The binder covers a patch of a lumazine-binding protein from Desulfatibacillum where helices, strands and loops meet. The surface mixes greasy side chains, notably methionines and a phenylalanine, with lysines, histidines and a glutamate.

Target sequence: MADNAQDLEMIKETVQNYFDGMYYGDVARLEKAFHAEAFLFGHFHGKFSHMPASGFFKMVASAPSLESKGEPFDMEILTIDVTGQVAAVKVRDVYMKMQFFDYLSLAKVDGEWKIVNKTYHHD

Starting sequence of the 73-residue minibinder: SLTEEDVEKARKLADALEAGSPHVDFMAYALKYILGDDPRVARTVERIFKVEDPEERARLVAELVRIVREILS

Co-folded model of the target and the binder:
């Protein structure tokens, strides 16, 4: 259906804002990508961790941007699975020299696709 | 070599750790990302990730803060 193709492009834009937010240290782009009430869960150096998206934005802001450190942009979408107004997206992103695999849950809210959950692992 | 932004962010991270921030693991890692060429920083951060005893972890965090401030002085 035409909605699926348009939804896929919107989802890719949301995920691109997530990638660019991390790469440039740009909280405004992260705020565009994430629902305000989004949460993150994952394992960080062997410990289970969880925080609201606002905590993640503060952490990104506290570190130098990847661009400022001359890091390559090394982030890509691996899969997108859309059903109605919800989606699951798997991505790979290198952030501060750690390779992450994120499972992003997205929902369409007021005509916009937002990340409502990130579940992550890093190597 | 450290940029002015690197120095500013490292100082703020050390201040937050000293103030008792709940995000110790990330802040320690961010300090390693900025200052990890110093073997004392790299080693202290790795120990922070592995320690289970809260008192030993607190001593390691304090040690990391002191090392960072020495580097930035």
């Amino acid at each position: 259906m035409a909605d699926n193709a348009q939804d896929l492009e919107m989802i890719k834009e949301t995920v691109q804002n997530y990638f660019d937010g991390m790469y440039y240290g740009d909280v405004a782009r992260l705020e565009k990508a994430f629902h305000a009430e989004a949460f993150l869960f994952g394992h960080f150096h062997g410990k289970f961790s969880h925080m609201p998206a606002s905590g993640f934005f503060k952490m990104v802001a506290s570190a130098p941007s990847l661009e400022s450190k001359g890091e390559p942009f090394d982030m890509e979408i691996l899969t997108i699975d859309v059903t109605g107004q919800v989606a699951a997206v798997k991505v790979r992103d290198v952030y501060m020299k750690m390779q992450f695999f994120d499972y992003l849950s997205l929902a369409k809210v007021d005509g916009e696709w937002k990340i409502v959950n990130k579940t992550y692992h890093h190597d | 070599s450290l940029t002015e932004e690197d120095v500013e962010k490292a100082r703020k991270l050390a201040d937050a750790l000293e103030a008792g921030s709940p995000h110790v693991d990330f802040m320690a890692y961010a300090l390693k990302y900025i200052l990890g060429d110093d073997p004392r920083v790299a080693r202290t951060v790795e120990r922070i990730f592995k320690v289970e005893d809260p008192e030993e972890r607190a001593r390691l965090v304090a040690e990391l803060v002191r090392i960072v401030r020495e580097i930035l002085s």

All structures and outcomes here are computed by modelling the complex, and none is measured. Each trial makes one or two swaps in the template, the best binder so far, and is compared with it.

## Trial 1: positions 13 and 33

Is L13D with Y33Q a gain, a loss or neutral for predicted binding? A large loss. In the template, the binder's L13, in helix 1, only grazes target S62. Its Y33, in helix 2, rests against target K69, M96 and K97 and hydrogen-bonds to E71. The variant cannot be placed reliably on the target. Losing the ring is a plausible cause, but the paired swaps leave that open.

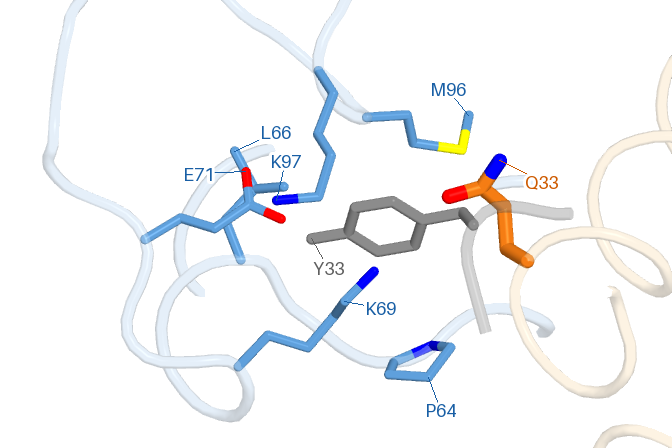
Y33Q beside target K69, E71 and M96, with the old side chain gray, the new one orange and target residues blue. Only one of the repeated predictions is pictured each time, with dashes for its possible hydrogen bonds; the description keeps to bonds found in a majority of the models.

## Trial 2: position 23

What happens to predicted binding if we go with H23E? It is roughly unchanged. This loop histidine brushes target M59, and glutamate brushes M51 and M59. Neither engages much, which probably explains the tolerance. The template keeps H23.

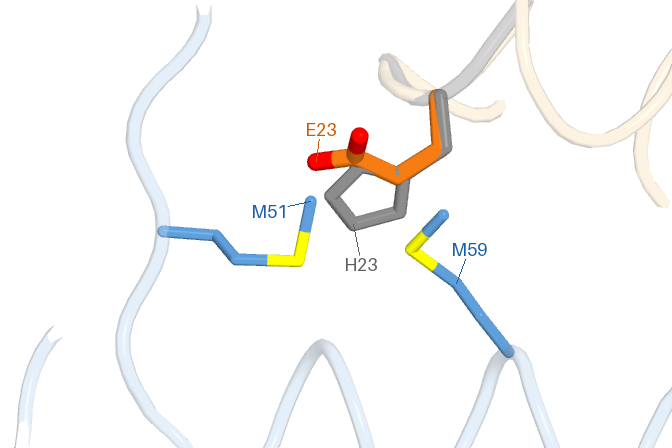
H23E beside target M51 and M59.

## Trial 3: position 33

Say we engineer Y33H alone into the binder. Is a gain or a loss expected? A large loss, with no trustworthy bound arrangement. Histidine is aromatic but smaller and more polar than tyrosine, and may be unable to cover target M96 while reaching E71.

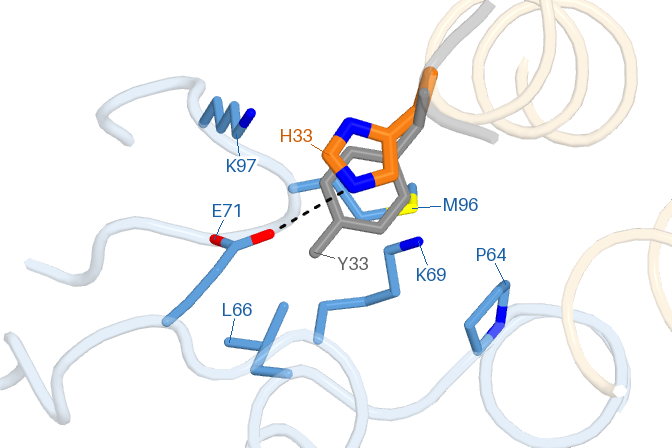
Y33H near target K69, E71 and M96.

## Trial 4: position 33

Does Y33R impair predicted binding? Yes, severely, and the model finds no convincing placement. Arginine could in principle pair with target E71, but it removes the ring and brings positive charge near target K69 and K97.

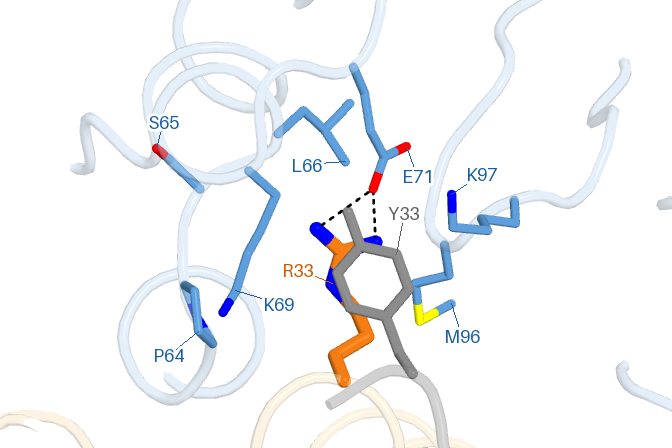
Y33R near target K69, E71 and K97.

## Trial 5: positions 33 and 51

Is Y33H with V51R a modelled gain, a loss or neutral? A large loss, again without a reliable complex. The binder's V51 sits in a loop at the fringe of target K47. Y33H does comparable damage alone, so we learn only that arginine at 51 does not rescue it.

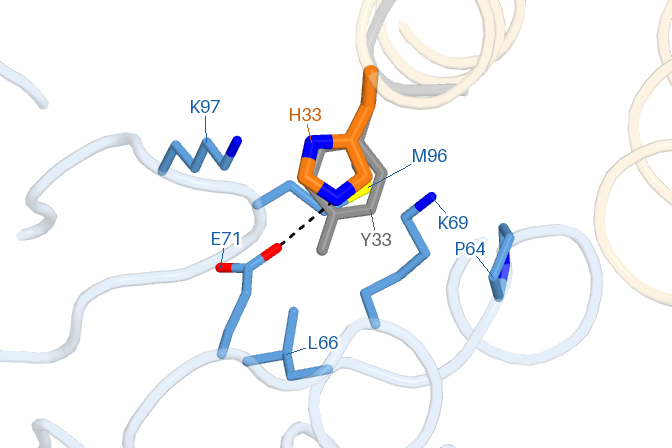
Y33H near target L66, E71 and M96.

## Trial 6: position 29

What happens to predicted binding with Y29E? It improves, and this variant becomes the template. The helix 2 tyrosine lies against target F44, H45, M96 and M98 and hydrogen-bonds to the M96 backbone. Glutamate keeps the contacts with F44, M96 and M98 but hydrogen-bonds to H45 instead. One turn along, the binder's Y33 now also nestles against target L66 and E71. A slimmer side chain that is still long may let the helix settle better.

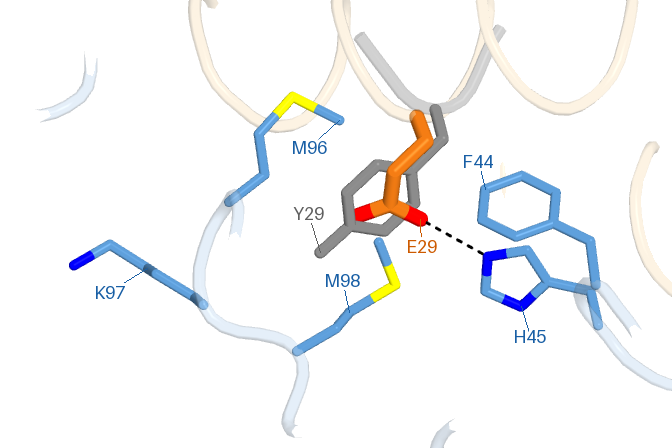
Y29E among target F44, H45, M96 and M98.

## Trial 7: positions 6 and 13

Say we put D6Y and L13F into helix 1. Gain, loss or no real change in the model? A large loss. D6 forms a salt bridge with target K69. Tyrosine trades that for contact with target P64 and K69 and hydrogen bonds to S68 and the K69 backbone, while F13 presses on target S62. The binder's D25 slips off target K47. The lost salt bridge may matter, but these otherwise richer contacts do not explain so steep a fall.

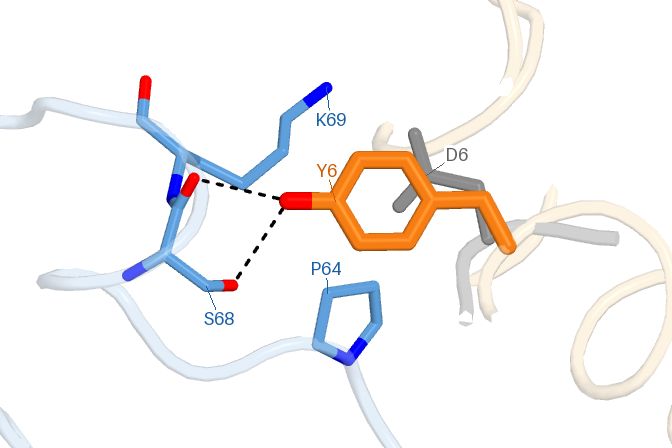
D6Y beside target P64, S68 and K69.

## Trial 8: position 29

Does E29S impair modelled binding? Yes, badly, leaving no dependable complex. Serine can form hydrogen bonds, but it is probably too short to reach target H45 or fill the space beside F44, M96 and M98.

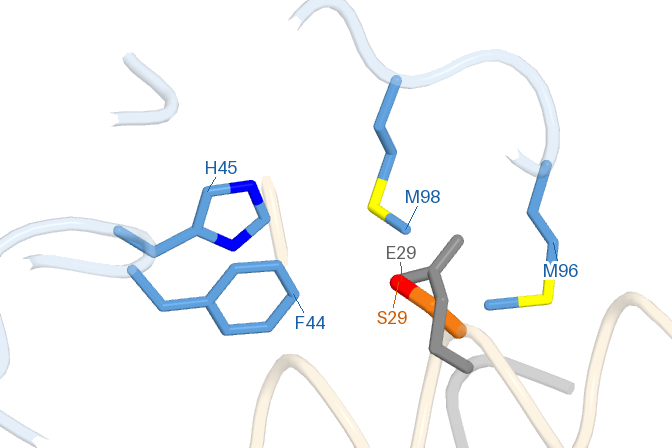
E29S near target F44, H45, M96 and M98.

## Trial 9: positions 9 and 33

How would you label K9Y with Y33R for predicted binding: gain, loss or neutral? A large loss. K9, in helix 1, hydrogen-bonds to the backbone of target A61 and A63. Tyrosine still lies along target S62, A63 and P64 but lacks those bonds. R33 touches target K97 and bonds to the M96 backbone, giving up L66, K69 and E71, and the binder's I34 leaves target P64. Y33R was already damaging alone in the earlier template, so the cost of K9Y is unclear.

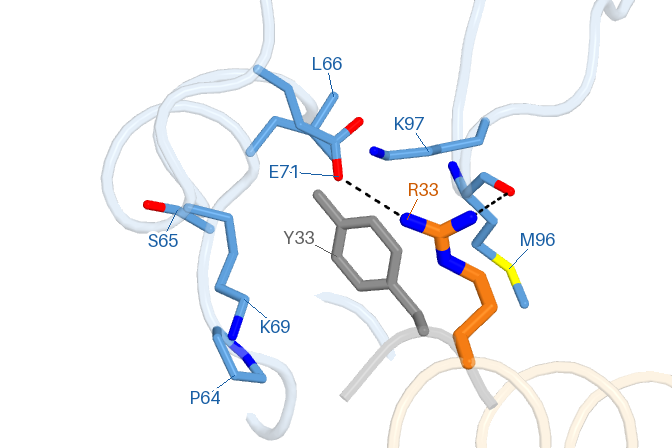
Y33R near target E71, M96 and K97.

## Trial 10: position 33

What does Y33N do to predicted binding? It gets much weaker. Asparagine only skims target K69, M96 and K97, and the E71 hydrogen bond is gone. A small polar group apparently cannot replace the ring's broad surface.

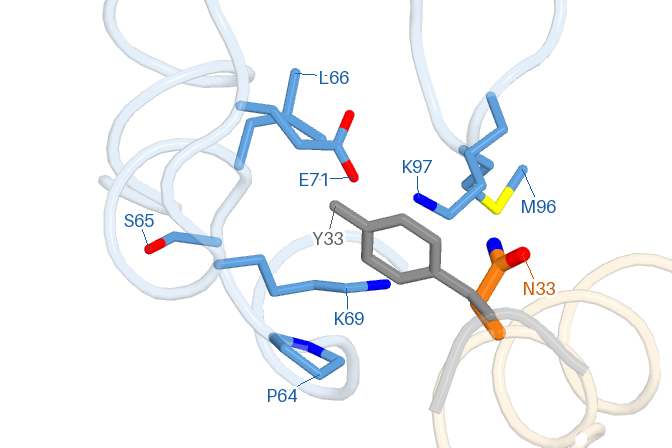
Y33N near target K69, M96 and K97.

## Trial 11: positions 30 and 49

Say we build in A30F and F49Y. Is a gain or a loss expected? A loss. A30, in helix 2, sits just at the edge of target A63 and M96. Phenylalanine engages both, plus M59, but the binder's F26 loses M59 and M96 and picks up target M51. In helix 3, Y49 keeps the same contacts with target H45 and K47. The new ring at 30 may crowd out F26, though neither swap is tested alone.

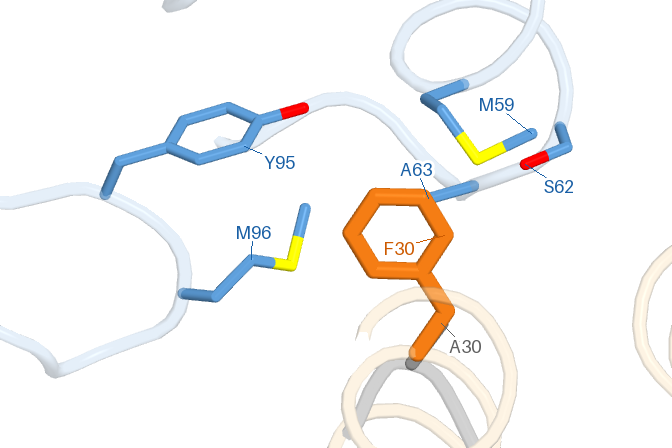
A30F beside target M59, A63 and M96.

## Trial 12: positions 29 and 33

Does E29W with Y33E impair predicted binding? Yes, greatly, and no credible complex emerges. Tryptophan may be too bulky beside target F44 and H45, while glutamate at 33 removes the ring and puts negative charge near target E71. Either could be responsible.

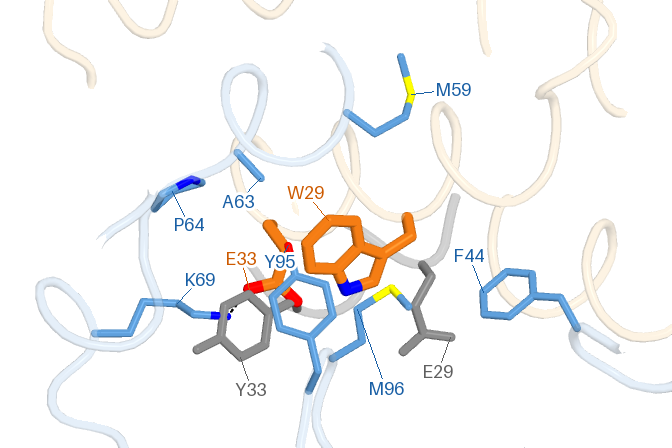
Y33E and E29W near target F44, K69 and M96.

## Trial 13: positions 6 and 29

Is D6L with E29R a computed gain, a loss or neutral? About neutral, so the template stays. Leucine replaces the salt bridge to target K69 with nonpolar contact against P64 and K69. Arginine keeps target F44, M96 and M98, and hydrogen-bonds to the M96 backbone in place of H45. Surviving this charge reversal suggests that a long, slender shape matters more at 29 than charge, although the swaps could offset each other.

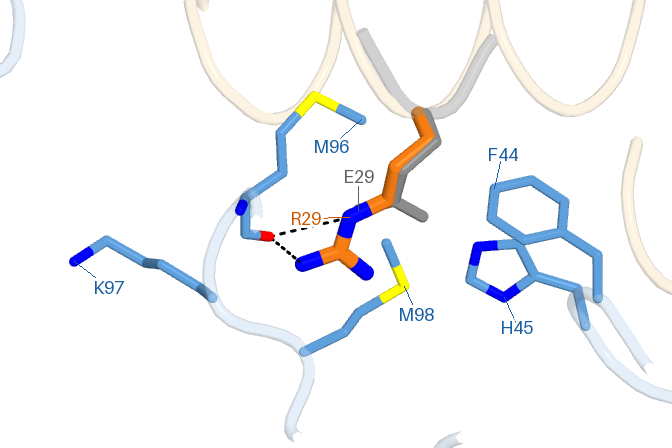
E29R among target F44, H45, M96 and M98.

## Trial 14: position 9

What happens to modelled binding if we go with K9P? It gets weaker. Proline touches only target P64, losing lysine's hydrogen bonds to the A61 and A63 backbone. It has no donor to offer and may also strain helix 1.

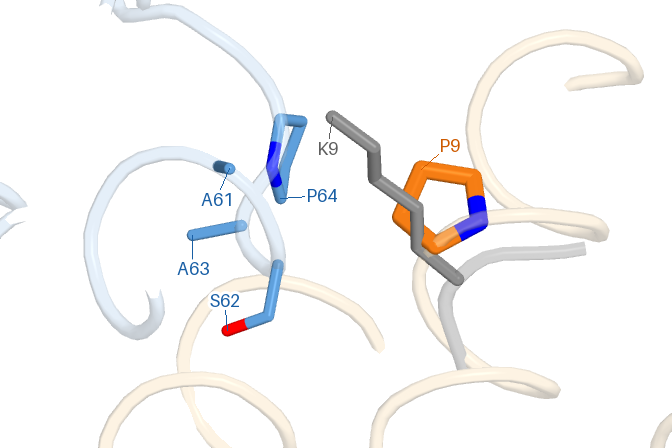
K9P beside target A61, S62, A63 and P64.

## Trial 15: positions 26 and 33

Say we introduce F26V and Y33F into helix 2. Gain, loss or no real change in predicted binding? A loss. Valine keeps target F44 and M59 but no longer reaches M96. F33 preserves tyrosine's packing but has no hydroxyl for target E71. The blame cannot be divided, yet the drop is milder than with any other replacement of Y33, which suggests the ring itself is valuable.

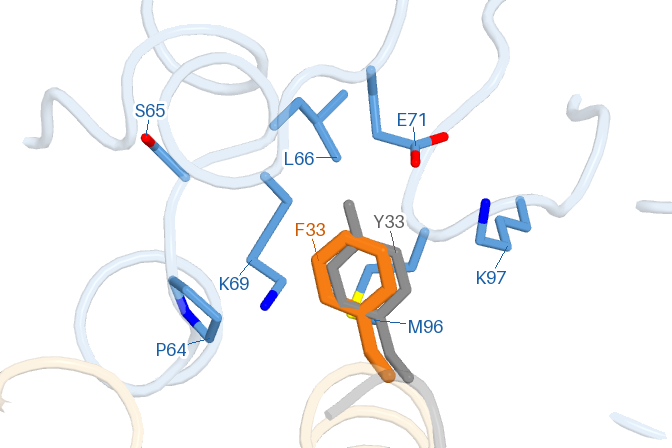
Y33F among target L66, K69, E71, M96 and K97.

## Trial 16: position 33

Does Y33K impair predicted binding? Yes, severely, with no reliable docking arrangement. Like arginine, lysine offers length without a ring and probably sits poorly near target K69 and K97.

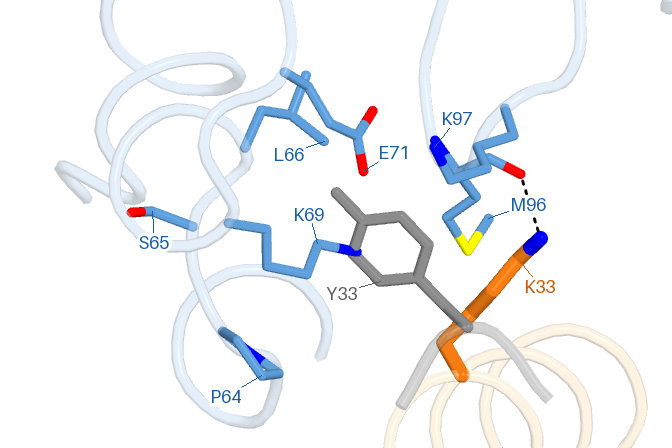
Y33K near target K69, E71 and K97.

## Trial 17: positions 6 and 30

Is D6E with A30V a gain, a loss or neutral for predicted binding? A gain, and both swaps enter the template. The longer glutamate keeps the salt bridge to target K69 and adds contact with P64. Valine fits against target A63 and M96, which alanine hardly reaches, without displacing the binder's F26. The binder's H23 shifts from target M59 to M51. Both swaps plausibly fill small gaps, but neither can be credited separately.

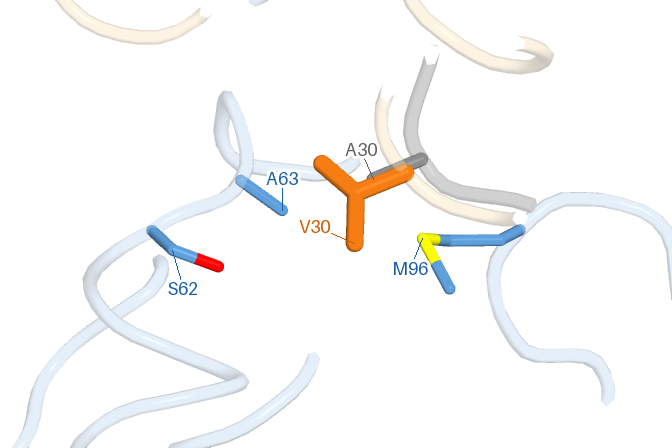
A30V beside target S62, A63 and M96.

## What the target wants

The best design carries D6E, Y29E and A30V. Its modelled interface is confident, and it is predicted to bind far better than the starting binder.

Final sequence: SLTEEEVEKARKLADALEAGSPHVDFMAEVLKYILGDDPRVARTVERIFKVEDPEERARLVAELVRIVREILS

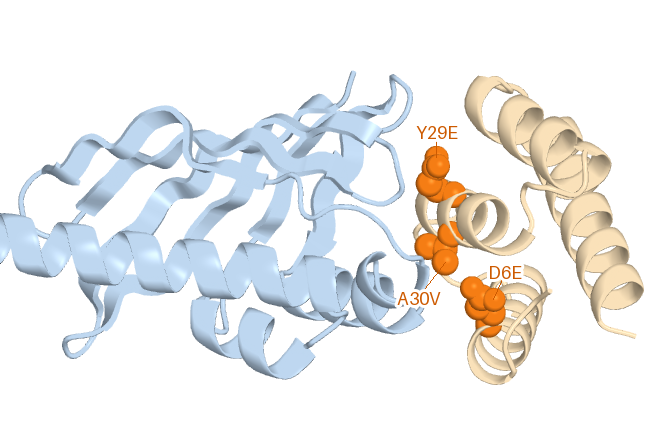
The final complex, target pale blue and binder pale orange, with side chains that differ from the start as orange spheres.

The predictions favor an interface centered on binder helix 2, gathered around target M96. Above all they favor tyrosine at 33, with its ring against target L66, K69, M96 and K97 and its hydroxyl on E71. Position 29 appears to suit a long, slender side chain across target F44, M96 and M98, such as glutamate bonded to H45. The best design pairs phenylalanine at 26 with a modest hydrophobic residue, valine, at 30.

On helix 1, the predictions favor lysine at 9 for the backbone of target A61 and A63. Glutamate at 6 fits beside target K69, though the salt bridge seems replaceable. The binder's D25 also pairs with target K47, but is never varied.

The models argue against charged or smaller polar residues at 33, serine at 29 and proline at 9. Added aromatic bulk at 6, 13, 29 or 30 also looks unfavorable, although that evidence comes only from paired swaps.